Researcher: The target is a stress responsive A/B barrel domain protein from [Eubacterium] brachy: MLEHIVMWQMNDDLENVEIVKNLIKERVEALDGVVPDVRKIEVMKDMAETSTHDIAIFVHVEDEKALERYLRHEAHVEVSEKFIKPYTKNRVCIDFKIKPSGNRFYNQ

The starting binder is a nanobody: DVQLVESGGGLVQAGGSLRVSCAASGRTDRIFSTGWFRQAPGKEREFVAAIDLVRSIIYYADSVKGRFTISRDSAKNTVYLQMNSLKPEDTAVYYCAATTGPFESDTIRASDFAYWGQGTQVTVSS

The two are predicted to dock like this:
């Protein structure tokens, strides 16, 4: 299984950044059950003061082909174009292999 | 879901002032923009003013520019419309409305708004 993590900073010109972060969380997590390749999806928006980035998306997909289908899916593209790209900057992304169970921490 | 309740309507003489309020409740975290529309008897609903809550960008119809002021109180989830220099042609039911995303274009239309209040009557006597 593959984990796809994307992080952004919010744009500096936002007066009410929490409105956008809440909408990103709602719309992105709603892709679960809409995009078939999504095994797990979660948005983290309540960052500690030490954080360099302001919002993160965590996605579990089966493999790299599933990730490509997720990224191209029209529902994902609409959320990205409408709610993410206009309000965010300095995107960073990591994609890494995880156990079929989806656990990062082996045998806790 | 989102509920919008207007208040502050009434009867006022031409040249007078009135402030209407729109209180939002329920899923207010879904609101991207709040705006005002009005409908006079026998006319179509028309845009008056709106505010984008994310960037505080304010829009006015040409007919009200310089006379009306939209503002907000975030702590109370309330948007205000201060109406000064009122004219008889401002007589209408004033509706509060809210969007759940950015406007599709620079032309603000009633179809952009997902939630609507019940309306409040403003009557301007000559």

Where do they meet?

Modeller: The target's site includes helical residues Ile19, Val20, Asn22, Leu23, Glu26, Arg27, Lys82 and Phe83, loop residues Asp13 to Asn16, and Tyr87. Numbering is sequential along each chain, with no antibody scheme. All structures and outcomes here are computed rather than measured.

Researcher: What happens with binder Phe32 to Val in CDR1 and Gly101 to Phe in CDR3?

Modeller: This trial ranks far lower than the start. Phe32 originally rests against target Leu23 and Tyr87, while Gly101 grazes target Phe83. The variant has no reliable pose, so lost packing and added bulk are both possible causes.

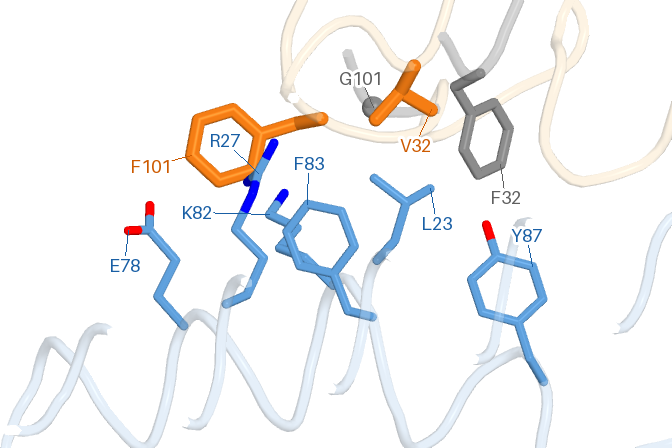
Phe32 to Val and Gly101 to Phe near target Leu23, Phe83 and Tyr87, with old side chains gray, new ones orange and target residues blue. Each close-up shows one of several predicted models, with close polar atoms joined by dashes; the description keeps to bonds found in a majority of the models.

Researcher: And Arg30 to Ile, in CDR1?

Modeller: It is expected to be a much stronger binder and becomes the running best. Arginine's salt bridge with target Glu26 gives way to isoleucine packing against target Leu23, and binder Asp29 gains a backbone hydrogen bond to target Asn22. Covering a nonpolar patch seems worth more than that charge pair.

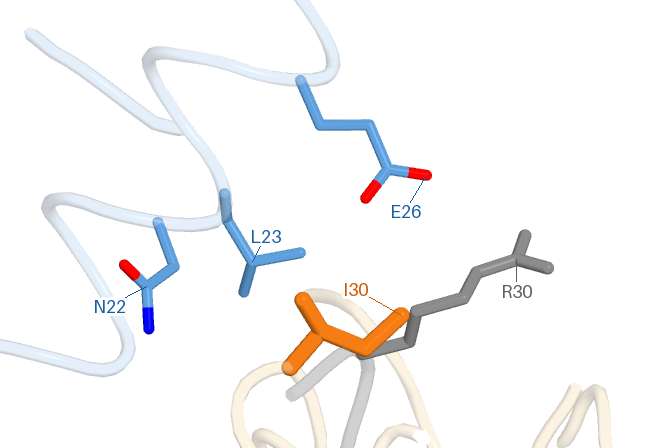
Arg30 to Ile with target Asn22, Leu23 and Glu26.

Researcher: What about Ile31 to Met in CDR1 with Leu53 to Pro in CDR2?

Modeller: The modelled interaction gets weaker. Met31 stays peripheral, while Pro53 gains packing on target Ile19 and a backbone hydrogen bond to Asn16. However, binder Ile30 shifts off Leu23, and binder Asp29 and Val54 lose backbone bonds to Asn22 and Asn16. Those losses may outweigh the gains.

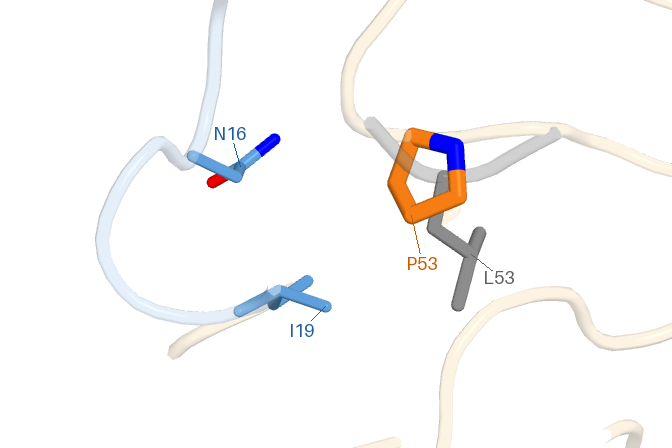
Leu53 to Pro with target Asn16 and Ile19.

Researcher: How do Arg55 to Thr and Ser56 to Gly fare in CDR2?

Modeller: They rank higher, and both enter the running best. Arg55 gives up a salt bridge with target Asp13, packing on Leu14 and Tyr87, and a hydrogen bond to Pro86's backbone. Ser56 gives up a hydrogen bond to Glu15. Their replacements only brush the target, so contacts don't explain the gain.

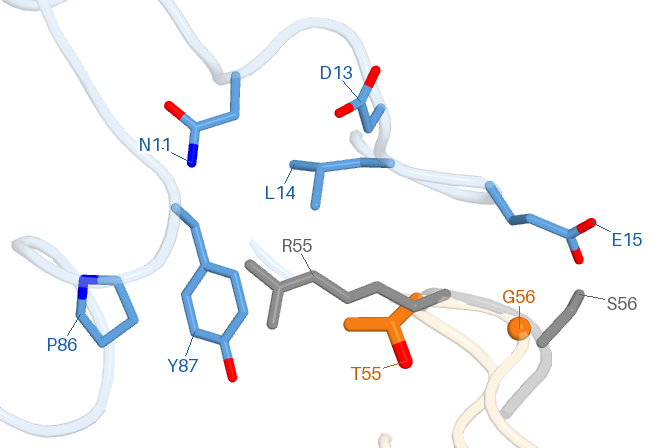
Arg55 to Thr and Ser56 to Gly with target Asp13, Leu14, Glu15 and Tyr87.

Researcher: Take Val54 to His in CDR2 with Glu104 to Tyr in CDR3.

Modeller: A much weaker binder is expected, with no dependable pose. Val54 normally nestles against target Ile19, Val20 and Tyr87, bonding backbone to backbone with Glu15 and Asn16, while Glu104 pairs with target Lys82. Polar histidine may fit that nonpolar spot poorly, and tyrosine lacks the charge, but neither mutation is isolated.

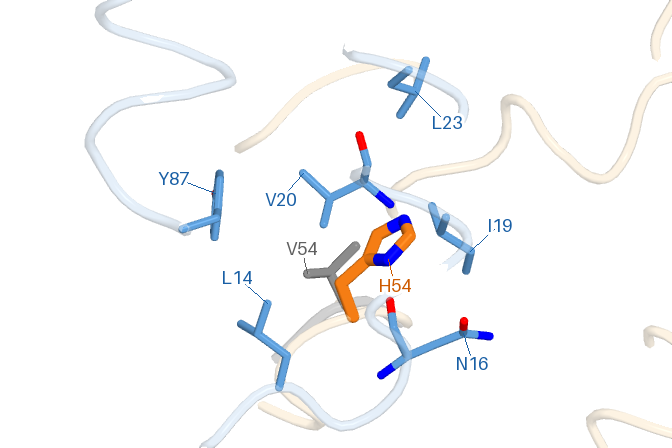
Val54 to His, laid onto the earlier design's pose, with target Ile19, Val20 and Tyr87.

Researcher: Suppose Ile31 to Met comes with Gly101 to Ala.

Modeller: The ranking is essentially unchanged. Met31, like isoleucine, just grazes target Ile19. Alanine's methyl packs against target Phe83, and binder Phe32 reaches Val20, without evident benefit. Neither mutation is kept.

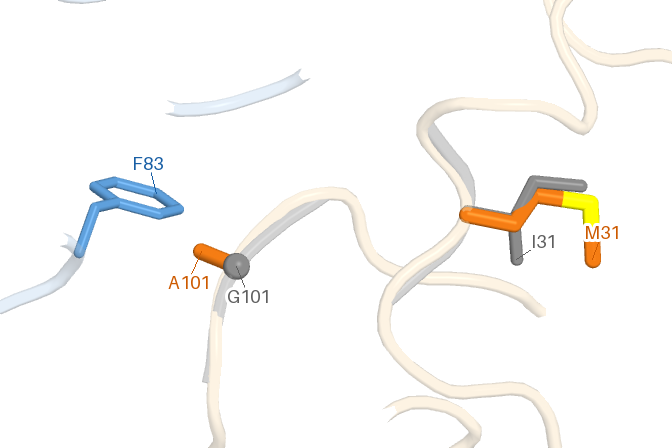
Gly101 to Ala and Ile31 to Met with target Phe83.

Researcher: And Ile31 to Thr alone?

Modeller: The modelled interaction stays about the same, so the running best stands. Threonine also skims target Ile19, suggesting that this position needs no large nonpolar group. Binder Ile30, Phe32 and Pro102 gain packing on target Asn22, Val20 and Lys82, respectively, to little effect.

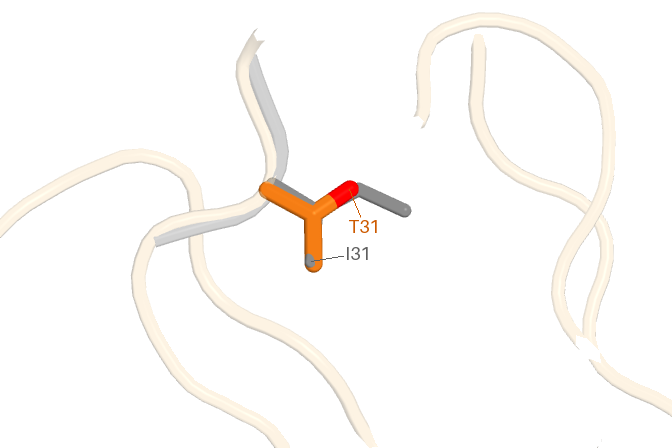
Ile31 to Thr, with no target residue close enough to draw.

Researcher: What if Ile31 to Thr joins Gly101 to Asp?

Modeller: This trial is expected to be a stronger binder, and both mutations carry forward. Where glycine only brushed target Phe83, Asp101 forms a salt bridge with Lys82. Binder Phe32 also reaches Phe83, though binder Thr100 loses its backbone bond to target Arg27. Since Thr31 alone changes little, the aspartate probably supplies the gain.

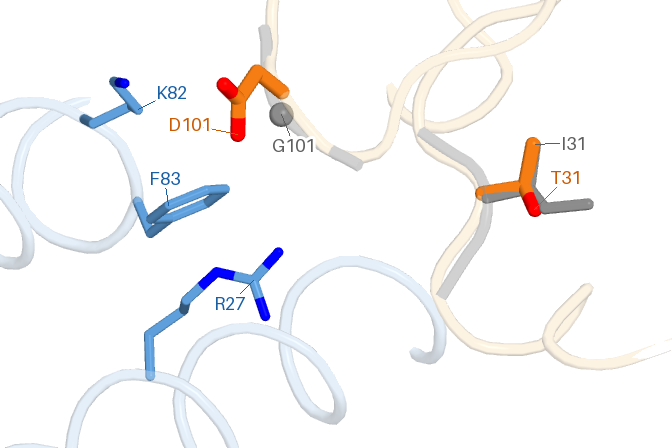
Gly101 to Asp and Ile31 to Thr with target Arg27, Lys82 and Phe83.

Researcher: How about the binder's own Arg27 to Asn in CDR1, with Pro102 to Ala in CDR3?

Modeller: That ranks far lower, and no trustworthy pose emerges. In the running best, binder Arg27 forms a salt bridge with target Glu26, and Pro102 lies against target Lys82 and Phe83. Losing either the charge or the rigid ring could be responsible.

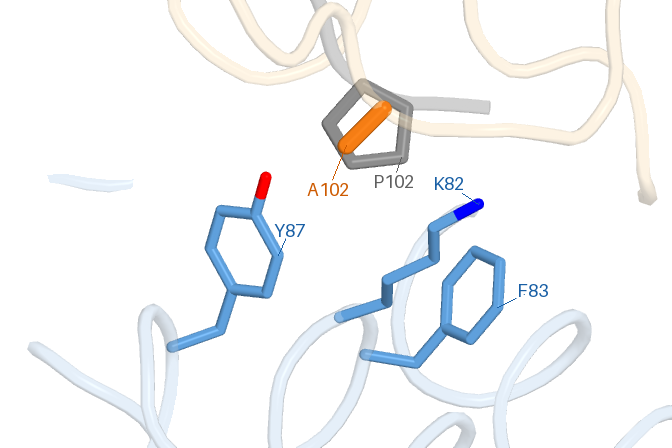
Pro102 to Ala with target Lys82, Phe83 and Tyr87.

Researcher: What does Gly56 to Arg do?

Modeller: The modelled interaction gets much weaker. Arginine packs against target Glu15 and forms a salt bridge with it, where glycine hardly reached. Yet binder Val54 loses its backbone bond to target Asn16, which bonds to binder Leu53 instead. The long side chain may disturb how CDR2 sits.

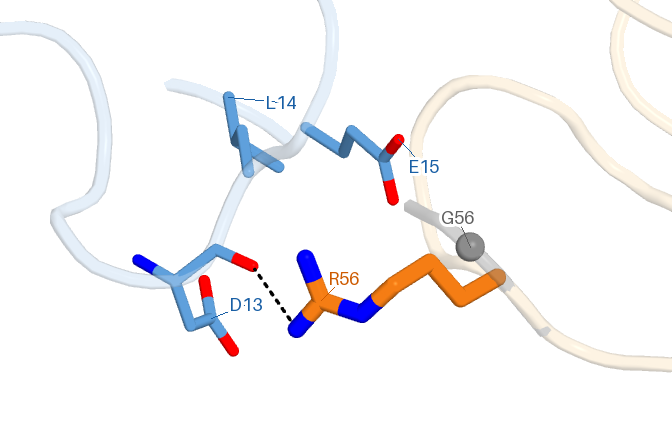
Gly56 to Arg with target Asp13, Leu14 and Glu15.

Researcher: And Ile30 to Gln with Glu104 to Pro?

Modeller: The pair ranks much lower. Gln30 keeps target Leu23 and hydrogen bonds to Glu26, but leaves Asn22. Position 104 loses its faint contact with target Lys82, and binder Pro102 shifts from Lys82 toward Tyr87. A polar residue at 30 or a constrained CDR3 backbone could each be costly.

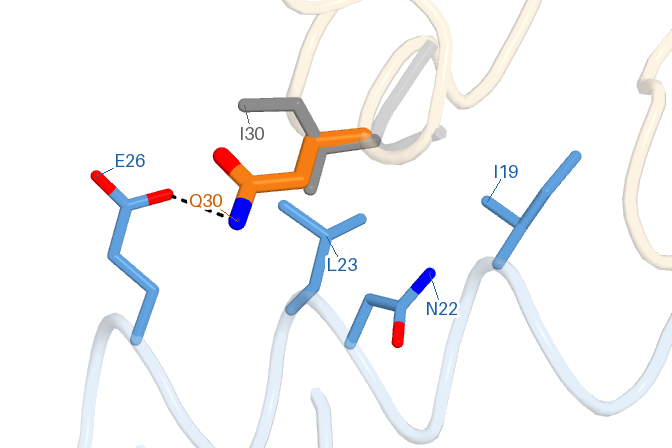
Ile30 to Gln with target Asn22, Leu23 and Glu26.

Researcher: What comes of Leu53 to Phe?

Modeller: It ranks about level and is not adopted. The ring packs on target Ile19, which leucine only skims. Meanwhile, binder Phe32 leaves Val20, and binder framework residue Arg72 loses its packing and salt bridge with Glu15. These changes may cancel.

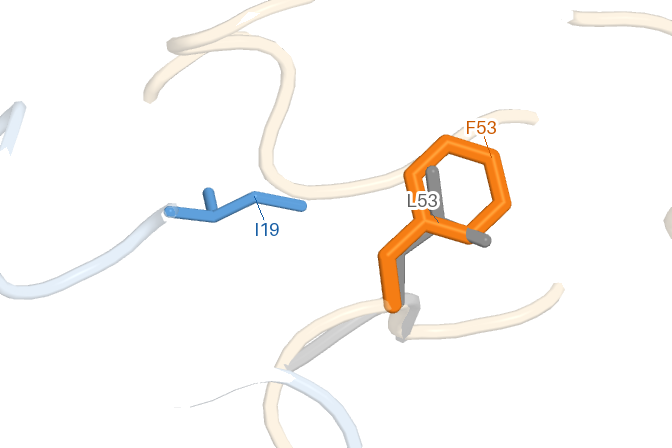
Leu53 to Phe with target Ile19.

Researcher: And Thr100 to Asp, in CDR3?

Modeller: It is expected to bind about as strongly, leaving the running best in place. A hydrogen bond to target Arg27 becomes a salt bridge. The extra attraction may be offset by the cost of stripping water from the charges.

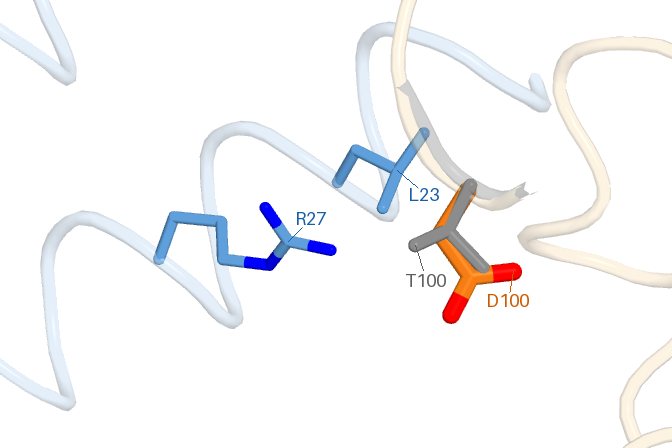
Thr100 to Asp with target Leu23 and Arg27.

Researcher: What about Phe32 to Tyr with Thr55 to Leu?

Modeller: The modelled interaction weakens. Tyr32 keeps target Leu23 and Tyr87 and adds a hydrogen bond to the latter, but loses Val20 and Phe83. Leu55 packs on Tyr87, which threonine only grazed. The hydroxyl may suit this nonpolar patch poorly, though leucine could share the blame.

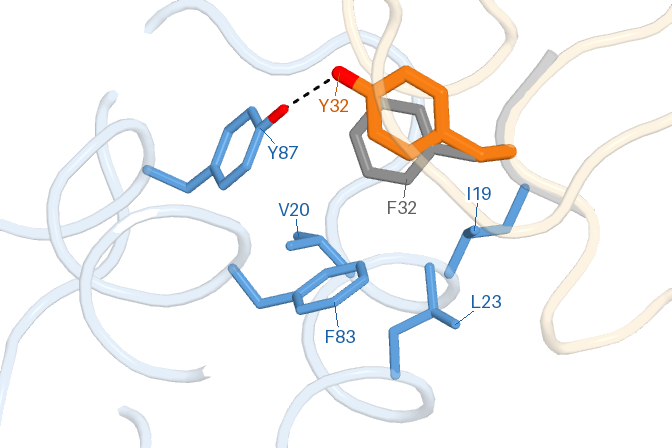
Phe32 to Tyr with target Val20, Leu23, Phe83 and Tyr87.

Researcher: How does Val54 to Ile fare with Gly56 to Met?

Modeller: It is expected to be a far weaker binder. Ile54 extends its packing to target Leu14 and Asn16, and Met56 lies against Glu15. But position 54 loses its backbone bond to Asn16, as with Arg56. Bulk at either position may displace the loop.

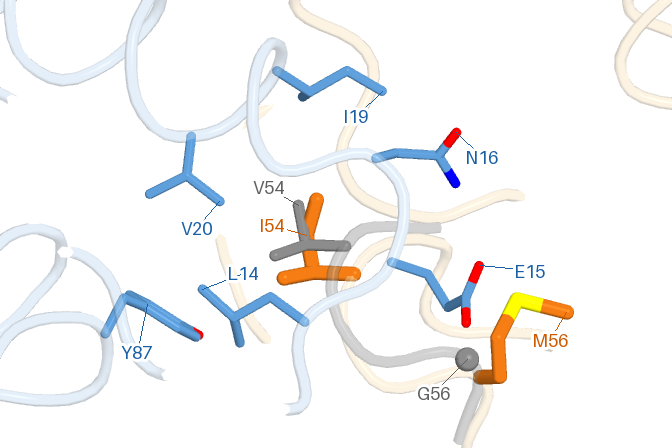
Val54 to Ile and Gly56 to Met with target Glu15, Asn16, Ile19 and Tyr87.

Researcher: And Ile30 to Val with Gly56 to Phe?

Modeller: This trial ranks lower. Valine retains target Asn22 and Leu23, with less surface to offer. Phe56 packs on target Glu15, while binder Arg72 loses its packing and salt bridge there. Crowding at 56 is plausible, but valine may contribute.

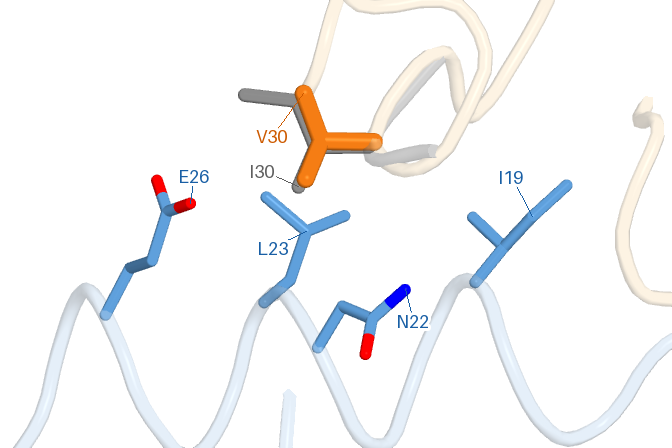
Ile30 to Val with target Asn22 and Leu23.

Researcher: Which design is best overall?

Modeller: The one carrying Arg30 to Ile, Ile31 to Thr, Arg55 to Thr, Ser56 to Gly and Gly101 to Asp. It ranks far higher than the start, with a confidently predicted interface: DVQLVESGGGLVQAGGSLRVSCAASGRTDITFSTGWFRQAPGKEREFVAAIDLVTGIIYYADSVKGRFTISRDSAKNTVYLQMNSLKPEDTAVYYCAATTDPFESDTIRASDFAYWGQGTQVTVSS

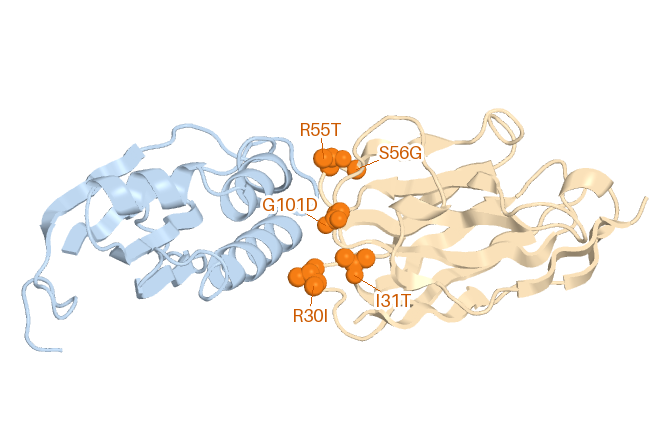
The final complex, target pale blue and binder pale orange, with side chains that differ from the start as orange spheres.

Researcher: What does this target want from a binder?

Modeller: The predictions favor nonpolar packing in the center: binder Ile30 on target Asn22 and Leu23, Phe32 among Val20, Leu23, Phe83 and Tyr87, and Pro102 against Lys82 and Phe83. Binder Val54 covers Ile19, Val20 and Tyr87 while bonding to the backbone of Glu15 and Asn16. The cases for Phe32, Val54 and Pro102 rest on contacts and paired mutations.

Around that center, the favored design pairs binder Asp101 with target Lys82, binder Arg27 with Glu26, and binder Arg72 with Glu15. Binder positions 31, 53 and 100 tolerate some variation, while Thr55 with Gly56 keeps CDR2 compact. The predictions argue against arginine at 30, bulk at 56, and new salt bridges that come at the expense of central packing or backbone hydrogen bonds.